Scientist: The target is acylphosphatase from Azovibrio restrictus, and the baseline is a nanobody.

Target sequence: MKSETMHLLISGLVQGVGYRASLQREATARHIEGWVRNLASGQVEALVCGTPFAIDSLLDWARQGPPGARVDEIGCEPSSASVPPGYGFQVHPSP

Baseline nanobody sequence: DVQLQASGGGSVQAGGSLRLSCVASQNIFSNNMVGWYRQVPGSQRERVALIASENTAYAGSVEGRFTISRDNAKNSIYLQMNNLKPEDSAVYYCRAKAAKSYWGQGTQVTVSS

Predicted complex (target, then binder):
């Protein structure tokens, strides 16, 4: 299966609830590479690279999130960005 | 509101073929992740085939036998199922993943040995 890259913009009560660490754990379990970070807007932004099946599975989890989160919306768009092979899934600093 | 209508299921003997169709009431399949899922009673719904951007992906158990396609002019996606096996028996659901997910009502596929 071919990998693809998707850019995610996650809205709701998603900061300060362990969302980034949980997403890192869930992405890693699915062999998804990329990164996640908090935005000043209160959203969580991520870049996810993996097979369509893996990304679909991650999005189903991301819709629920960890205990304490309330996910209102996930924007999901194809991206031409990339991470190097073997990058893993990293938590990035806020911009 | 967007509605997805799945059809094309039925009963067939092992080795046979079926083609499932899913028609949307609006243009929802363009530029969205779309796919087919299946569920047998008592089990979780499993991913069967997806189109994401320009890529397709299939469950290992159906690869080489099933083909997903999309016809944006007809607001439709399809699942061509060849060389069917009894373990393919399930209710099949179409899905479009936009800002939220839209699901079809399901269509039953029954494969007799």
């Amino acid at each position: 299966m071919k990998s693809e890259t998707m850019h995610l913009l996650i809205s709701g009560l998603v900061q300060g609830v362990g969302y980034r660490a949980s997403l890192q754990r869930e992405a890693t379990a699915r062999h998804i590479e990329g990164w996640v970070r908090n935005l000043a807007s209160g959203q969580v932004e991520a870049l996810v690279c993996g097979t369509p099946f893996a990304i679909d599975s991650l999005l189903d989890w991301a819709r629920q999130g960890p205990p304490g989160a309330r996910v209102d919306e996930i924007g999901c768009e194809p991206s031409s960005a990339s991470v190097p092979p073997g990058y893993g899934f990293q938590v990035h600093p806020s911009p | 509101d967007v509605q997805l209508q799945a059809s094309g299921g039925g009963s067939v003997q092992a080795g046979g073929s079926l083609r499932l169709s899913c028609v949307a009431s609006q243009n929802i399949f363009s530029n969205n992740m779309v796919g087919w899922y299946r569920q047998v009673p008592g089990s979780q719904r499993e991913r069967v085939a997806l189109i994401a951007s320009e890529n397709t992906a299939y469950a290992g158990s159906v690869e080489g036998r099933f083909t997903i396609s999309r016809d944006n002019a007809k607001n439709s996606i399809y699942l061509q199922m060849n060389n069917l096996k009894p373990e393919d028996s399930a209710v099949y659901y179409c899905r479009a993943k936009a800002a939220k997910s839209y699901w079809g009502q399901g269509t039953q596929v029954t494969v007799s040995s």

Both the structures and the binding effects here are computed, not measured, and they may be wrong. First mutant: real talk, is tyrosine 58 to arginine bad news for binding?

Colleague: Yes, predicted binding suffers badly. Numbering simply counts along each chain, so Tyr58 falls in the nanobody's CDR2, where it lightly touches the target's Phe53. With Arg58 the model no longer settles on a reliable arrangement. Probably a charged side chain is a poor neighbour for that aromatic ring. The baseline keeps Tyr58.

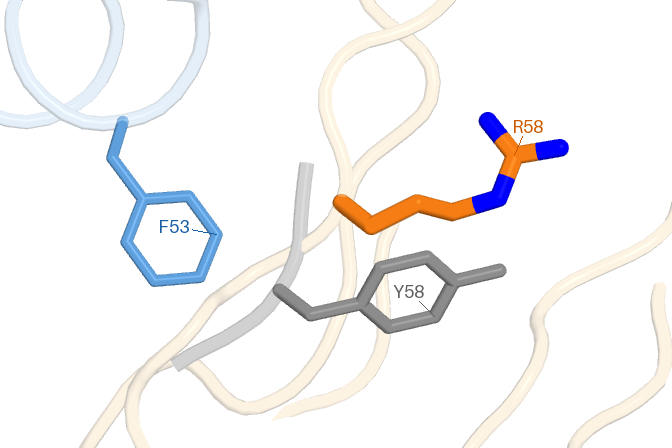
Tyrosine 58 to arginine, laid onto the earlier design's pose near the target's Phe53, with the old side chain gray, the new one orange and the target blue. The close-ups each come from a single predicted structure, whose polar contacts are dashed; some don't hold up in repeat predictions, and the text doesn't count them.

Scientist: Next, serine 53 to glycine. Should it be considered a gain-of-binding variant?

Colleague: Yes, it is predicted to gain binding. Ser53, also in CDR2, packs against the target's Pro78. Gly53 has no side chain and makes only slight contact with Pro78 and Glu4. Fewer contacts don't explain a gain; perhaps the smaller residue simply relieves crowding. Gly53 joins the baseline.

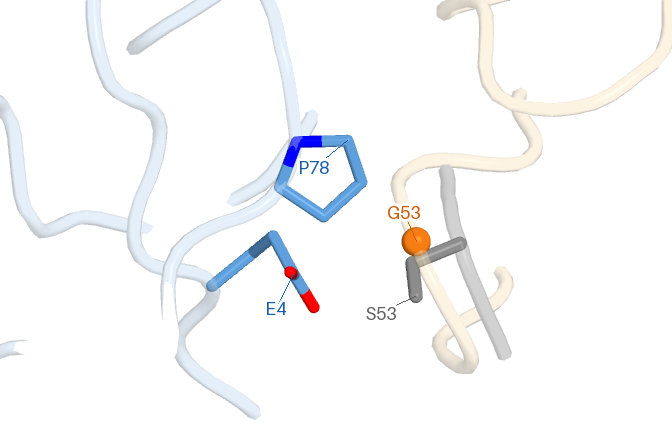
Serine 53 to glycine, with the target's Glu4 and Pro78.

Scientist: On that baseline, leucine 50 to arginine. Tell me plainly whether it helps or harms the binder's binding.

Colleague: Harms, and by a large margin in the predictions. Leu50 is a CDR2 residue resting on the target's Pro52, Phe53 and Asp56, all in a helix. Once it becomes arginine, no dependable complex is modelled. The likely problem is a long, charged side chain replacing a greasy one beside Pro52 and Phe53. Leu50 stays.

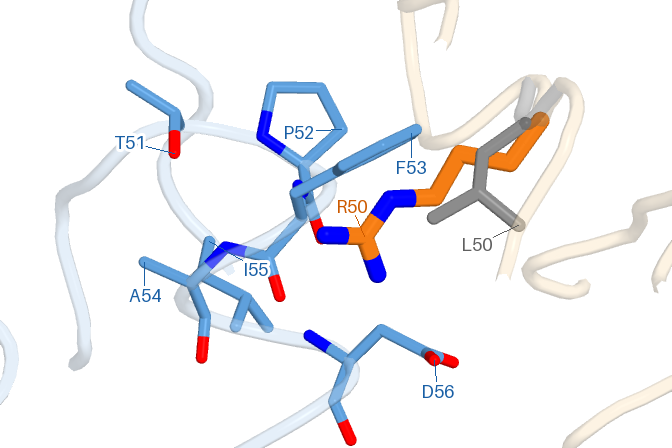
Leucine 50 to arginine, laid onto the earlier design's pose, with the target's Thr51, Pro52, Phe53, Ala54, Ile55 and Asp56.

Scientist: Now three mutations together: asparagine 32 to tyrosine, leucine 50 to glycine and asparagine 55 to aspartate. Say what they do to the interaction with the target.

Colleague: They loosen it severely, as modelled. In CDR1, Asn32 only grazes the target's Cys76. In CDR2, Leu50 covers Pro52, Phe53 and Asp56, while Asn55 packs on Lys2 and hydrogen-bonds to Glu4 and the backbone of Ser3. The triple mutant has no trustworthy placement. Losing leucine's nonpolar bulk may contribute, but the three mutations can't be separated here. The baseline is unchanged.

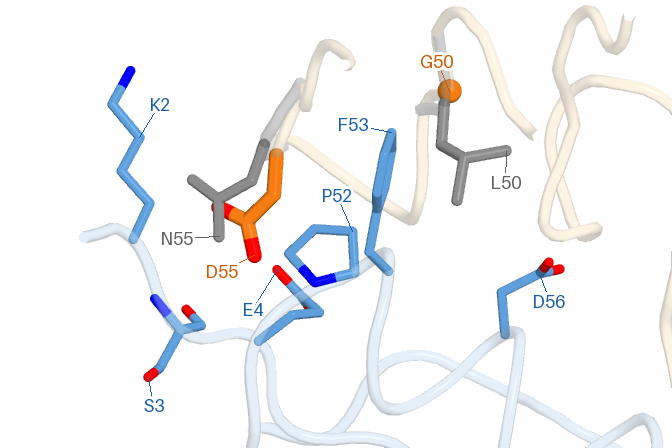
Leucine 50 to glycine and asparagine 55 to aspartate, laid onto the earlier design's pose, with the target's Lys2, Ser3, Glu4, Pro52, Phe53 and Asp56.

Scientist: Asparagine 31 to tyrosine: which direction does the affinity for the target move?

Colleague: Nowhere much; the predicted affinity stays put. Asn31, in CDR1, skims the target's Cys76 and Pro78. Tyr31 does the same and also reaches Glu77, while the binder's framework residue Tyr37 loses its packing on Asp56. These are small changes at the edge, which perhaps offset each other. The baseline keeps Asn31.

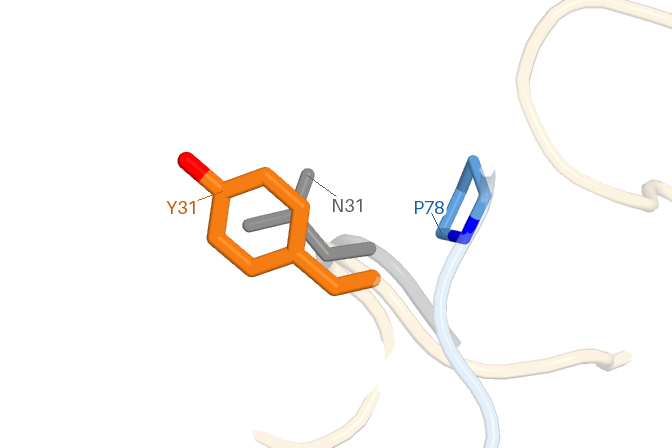
Asparagine 31 to tyrosine, with the target's Pro78.

Scientist: Over to CDR3. Real talk, is alanine 99 to phenylalanine bad news for binding?

Colleague: No, it's neutral news in the predictions. Ala99 packs on the target's Glu73, and its backbone hydrogen-bonds to Ile74's backbone and to Arg63. Phe99 keeps the first two contacts but loses the one to Arg63, and the binder's Ser101 stops packing on Arg63 too. The extra nonpolar surface may make up for those losses. Ala99 remains in the baseline.

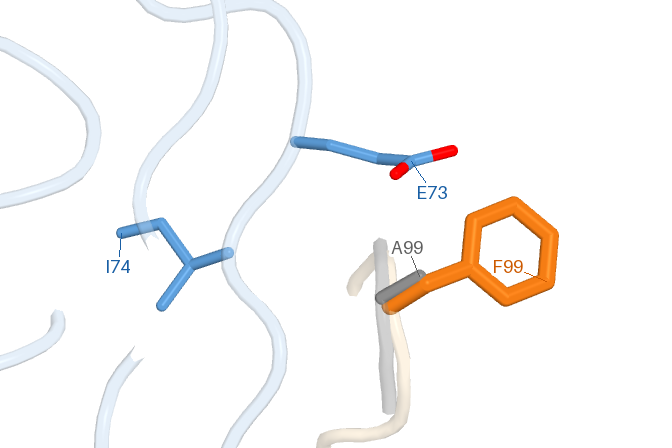
Alanine 99 to phenylalanine, with the target's Glu73 and Ile74.

Scientist: Take asparagine 55 to lysine, alanine 57 to valine and arginine 95 to alanine as one mutant. Should it be considered a gain-of-binding variant?

Colleague: No, it is predicted to lose binding, and heavily. Asn55 contacts the target's Lys2, Ser3 and Glu4; Ala57 packs on Pro52 and Phe53; and Arg95, in CDR3, forms a salt bridge with Asp60. The mutant's modelled complex is unreliable. Alanine can't carry arginine's charge, a plausible part of the loss, though no single mutation can be blamed. The baseline stands.

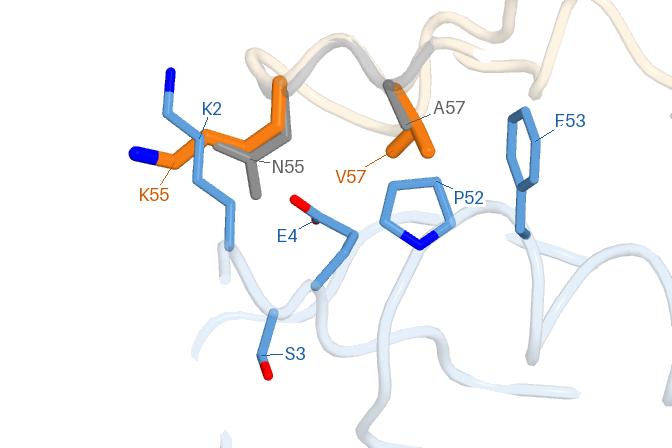
Asparagine 55 to lysine and alanine 57 to valine, laid onto the earlier design's pose, with the target's Lys2, Ser3, Glu4, Pro52 and Phe53.

Scientist: Methionine 33 to asparagine. Tell me plainly whether it helps or harms the binder's binding.

Colleague: Harms; the predicted drop is large. Met33 is a CDR1 residue packed against the target's Pro52, Ile55 and Asp56. With Asn33, the model can't hold a consistent interface. A polar side chain is probably a poor substitute for a nonpolar one next to Ile55 and Pro52. Met33 is retained.

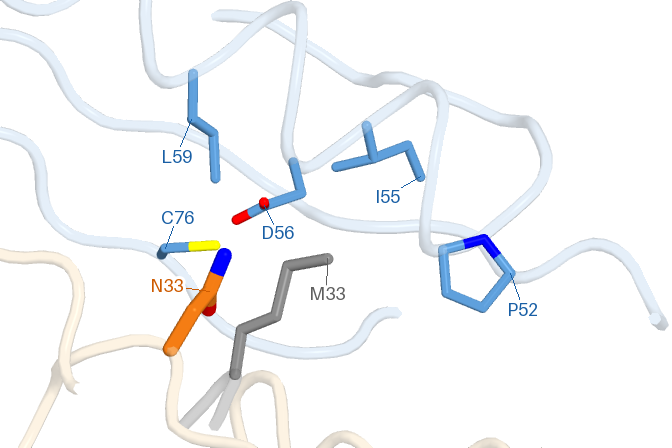
Methionine 33 to asparagine, with the target's Pro52, Ile55, Asp56, Leu59 and Cys76.

Scientist: Back in CDR2: alanine 52 to glycine, glutamate 54 to methionine and alanine 59 to phenylalanine. Say what this mutant does to the interaction with the target.

Colleague: It loosens the interaction greatly, according to the predictions. Ala52 packs on the target's Glu4 and Pro52, Glu54 just reaches Glu4, and Ala59 sits against Phe53. None of these contacts can be relied on in the mutant. Phenylalanine is much larger than alanine, so crowding at 59 is one possibility, but the mutations arrive together. The baseline doesn't move.

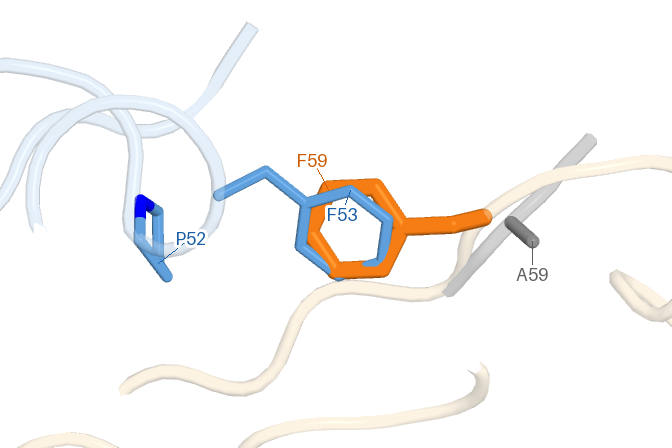
Alanine 59 to phenylalanine, laid onto the earlier design's pose, with the target's Pro52 and Phe53.

Scientist: Position 50 again, this time leucine to tryptophan. Which direction does the affinity for the target move?

Colleague: Downward, by a lot, in the predictions. Leu50 has the same neighbours as before, the target's Pro52, Phe53 and Asp56, and Trp50 yields no convincing complex. Tryptophan is largely nonpolar, so greasiness alone doesn't seem to be enough; its size is the likelier fault. Leu50 stays once more.

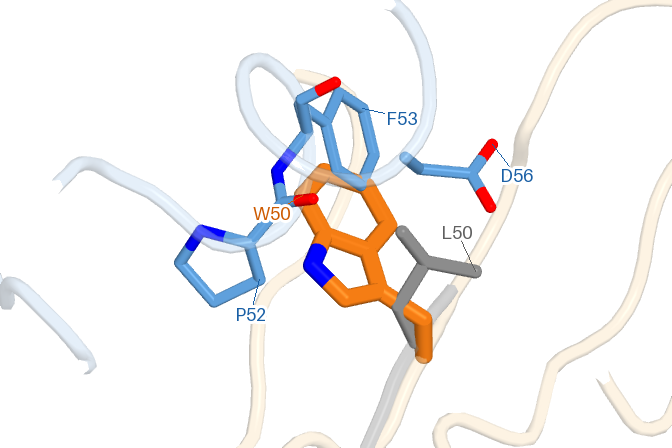
Leucine 50 to tryptophan, laid onto the earlier design's pose, with the target's Pro52, Phe53 and Asp56.

Scientist: Three neighbours in CDR3 now: lysine 97 to glutamine, alanine 98 to glycine and alanine 99 to leucine. Real talk, is that bad news for binding?

Colleague: No, good news: predicted binding rises. Lys97 forms salt bridges with the target's Asp56 and Asp60. Gln97 gives those up but hydrogen-bonds to Asp56 and Arg63, and still packs on Leu59. Gly98 gains a backbone hydrogen bond to Arg63, Leu99 keeps Ala99's contacts, and the binder's Arg95 adds a salt bridge with Asp56. A neutral amide can pair with both an acid and an arginine, which may help, but the credit is shared. All three enter the baseline.

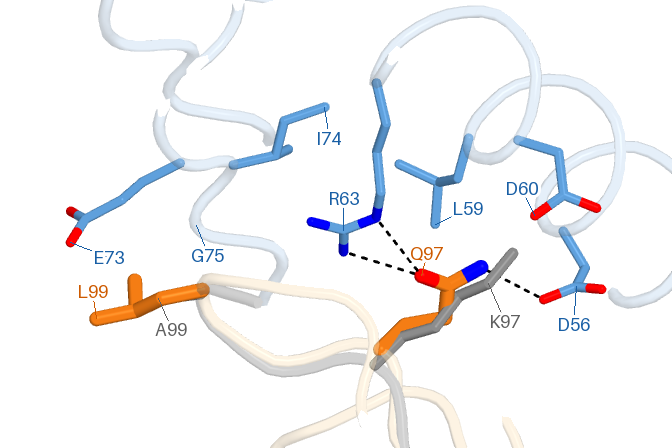
Lysine 97 to glutamine and alanine 99 to leucine, with the target's Asp56, Leu59, Asp60, Arg63, Glu73, Ile74 and Gly75.

Scientist: On the updated baseline, methionine 33 to isoleucine, asparagine 55 to aspartate and arginine 95 to lysine. Should this be considered a gain-of-binding variant?

Colleague: Yes, it gains binding in the predictions. Ile33 still packs on the target's Ile55 and Asp56, swapping Pro52 for Met6. Lys95 keeps both salt bridges, to Asp56 and Asp60, and is no longer listed close to the like-charged Arg63, a possible benefit. Asp55 looks unfavourable: it loses Asn55's contacts and sits near Glu4, another negative charge. The gain belongs to the set, and all three mutations are carried forward.

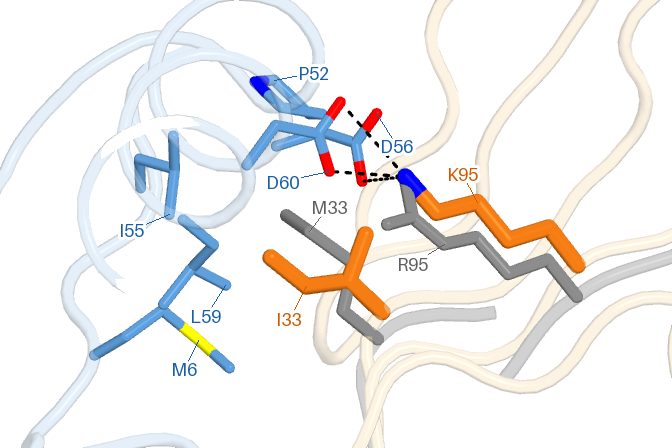
Methionine 33 to isoleucine and arginine 95 to lysine, with the target's Met6, Pro52, Ile55, Asp56, Leu59 and Asp60.

Scientist: Lysine 95 to tyrosine, alone. Tell me plainly whether it helps or harms the binder's binding.

Colleague: Harms, with a large predicted loss. Lys95 bridges the target's Asp56 and Asp60. Tyr95 has no positive charge to offer those acids, the probable reason that no stable arrangement emerges. Lys95 stays in the baseline.

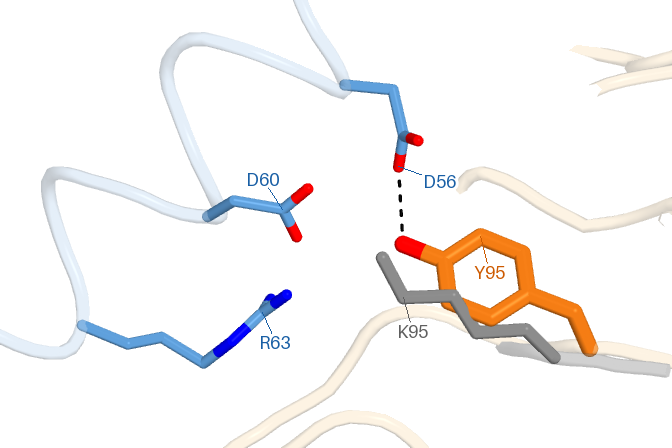
Lysine 95 to tyrosine, with the target's Asp56, Asp60 and Arg63.

Scientist: Tyrosine 58 to tryptophan, leucine 99 to serine and serine 101 to glutamine, all in one mutant. Say what it does to the interaction with the target.

Colleague: It loosens the interaction, a plain loss in the predictions. Yet Trp58 keeps Tyr58's light contacts with the target's Met1 and Phe53, Ser99 keeps Leu99's listed contacts, and Gln101 even gains a hydrogen bond to Asp60 and packing on Arg63. The contacts therefore don't explain the result. The baseline is kept.

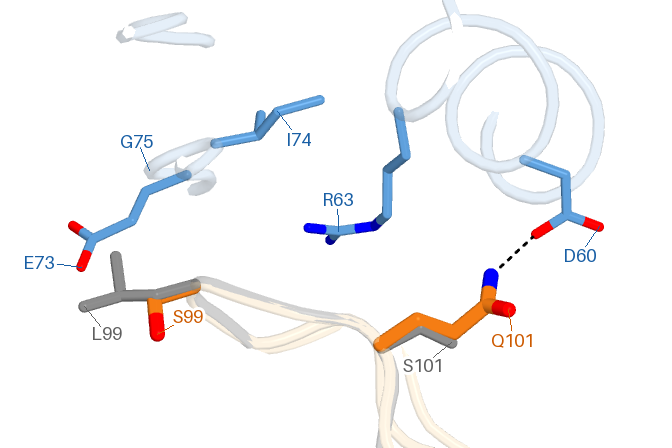
Leucine 99 to serine and serine 101 to glutamine, with the target's Asp60, Arg63, Glu73, Ile74 and Gly75.

Scientist: Alanine 59 to tyrosine, by itself. Which direction does the affinity for the target move?

Colleague: Sharply downward, by prediction. In this baseline Ala59 makes only faint contact with the target's Phe53, and Tyr59 leaves the model without a believable interface. A small residue becoming a large aromatic one suggests crowding. Ala59 stays.

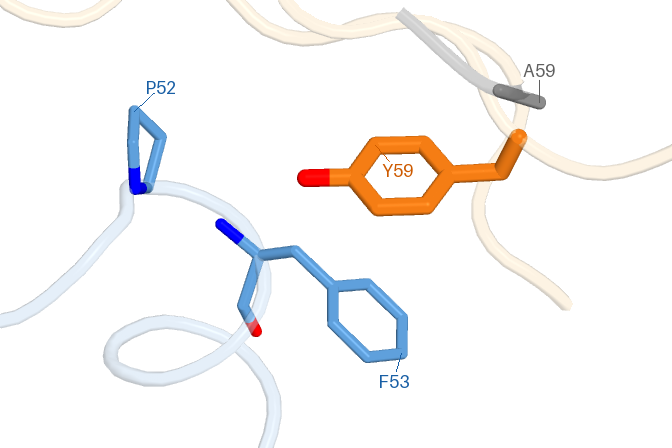
Alanine 59 to tyrosine, with the target's Pro52 and Phe53.

Scientist: Next door, tyrosine 58 to methionine. Real talk, is it bad news for binding?

Colleague: No, it's neutral news: predicted binding hardly changes. Met58 still brushes the target's Phe53 but gives up the slight touch on Met1. An uncharged, nonpolar side chain seems tolerable here, even without an aromatic ring. With no clear gain, the baseline keeps Tyr58.

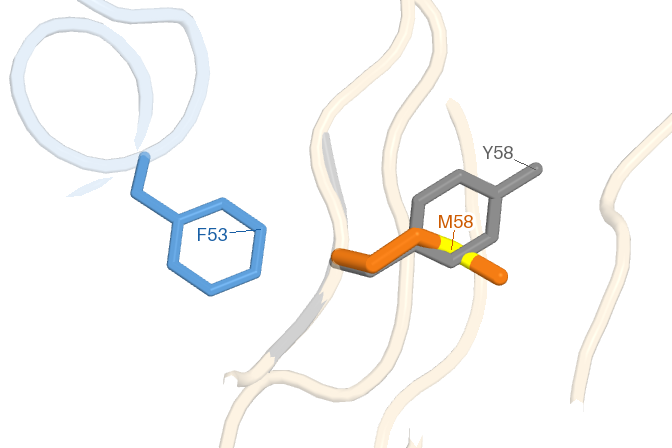
Tyrosine 58 to methionine, with the target's Phe53.

Scientist: Alanine 52 to proline, glycine 53 to methionine and leucine 99 to isoleucine, combined. Should that be considered a gain-of-binding variant?

Colleague: No, it is predicted to lose much of its binding. Pro52 in the binder still packs on the target's Glu4 and Pro52, Met53 packs on Pro78, and Ile99 matches Leu99's contacts. The visible damage is elsewhere: the binder's Ile33 loses its packing on Met6, Ile55 and Asp56. That may account for some of the loss, but not which mutation causes it. The baseline holds.

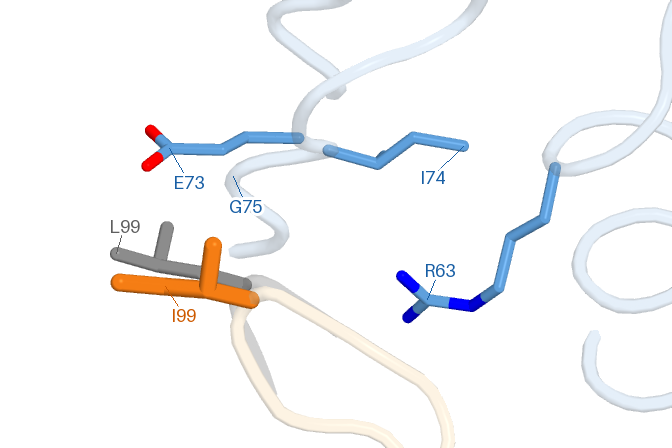
Leucine 99 to isoleucine, with the target's Arg63, Glu73, Ile74 and Gly75.

Scientist: Asparagine 32 to arginine, tyrosine 58 to serine and leucine 99 to phenylalanine. Tell me plainly whether this mutant helps or harms the binder's binding.

Colleague: Harms, with a large predicted fall. Arg32 has no lasting contact where Asn32 touched the target's Cys76, and Ser58 keeps only a trace of contact with Phe53. Phe99, however, retains Leu99's contacts and adds Gly75, and the binder's Ser101 gains a hydrogen bond to Arg63. Such small losses don't explain so large a fall. The baseline is untouched.

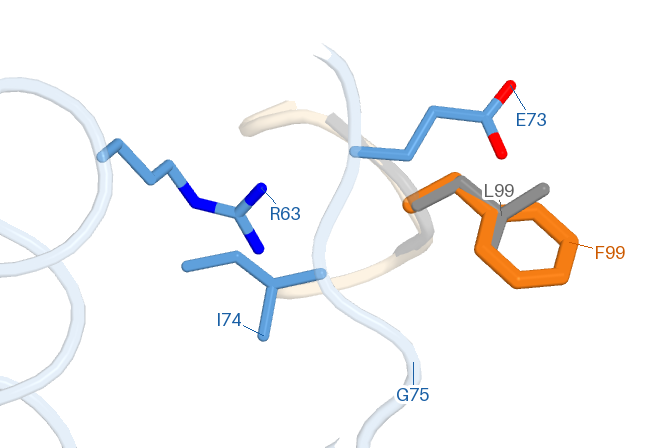
Leucine 99 to phenylalanine, with the target's Arg63, Glu73, Ile74 and Gly75.

Scientist: Alanine 57 to leucine. Say what it does to the interaction with the target.

Colleague: It loosens it greatly, in the predictions. Leu57 packs on the same target residues as Ala57, Pro52 and Phe53, so the contact list doesn't show why. Leucine's extra bulk in a tight spot is a reasonable guess. Ala57 stays.

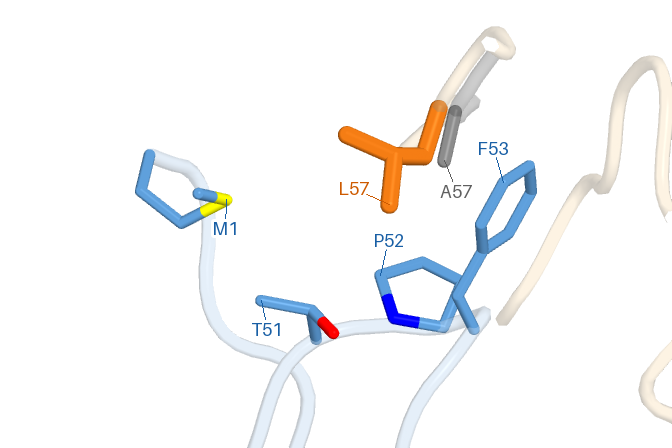
Alanine 57 to leucine, with the target's Met1, Thr51, Pro52 and Phe53.

Scientist: Which design comes out best overall, and what separates it from the starting one?

Colleague: The mutant that brought in Ile33, Asp55 and Lys95, on top of Gly53, Gln97, Gly98 and Leu99. Its predicted binding is far stronger than the starting design's.

Best design sequence: DVQLQASGGGSVQAGGSLRLSCVASQNIFSNNIVGWYRQVPGSQRERVALIAGEDTAYAGSVEGRFTISRDNAKNSIYLQMNNLKPEDSAVYYCKAQGLKSYWGQGTQVTVSS

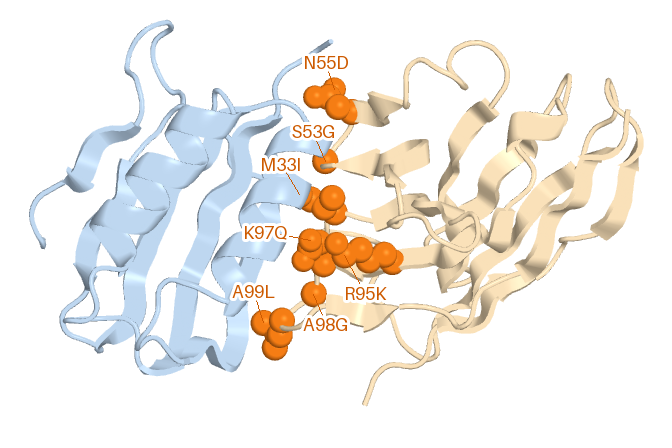
The whole final complex, target pale blue and binder pale orange, with the side chains that differ from the start as orange spheres.

Scientist: So what does this target want from a binder?

Colleague: The predictions favor a compact, nonpolar CDR2 surface over the target's Pro52 and Phe53. Keep leucine at 50: arginine and tryptophan each fail alone, and glycine fails in company. Keep alanine at 57 and 59, since leucine at 57 and tyrosine at 59 each cost a great deal. Glycine suits 53 better than serine. Position 58 accepts tyrosine or methionine, but not arginine.

At 33, use a nonpolar side chain against Ile55. Methionine and isoleucine both serve, while asparagine does not.

In CDR3, put a positive charge at 95 to meet the target's Asp56 and Asp60. Arginine and lysine both make those salt bridges, and tyrosine loses badly. Glutamine at 97, glycine at 98 and leucine at 99 work as a set around Arg63, Glu73 and Ile74, though their separate shares are unknown. Asp55 is also unproven alone, and its closeness to Glu4 makes it a natural position to re-examine.

Above all, avoid bulk or misplaced charge over Pro52 and Phe53, and don't trust a contact list alone: several mutants keep most of their contacts and are still predicted to bind worse.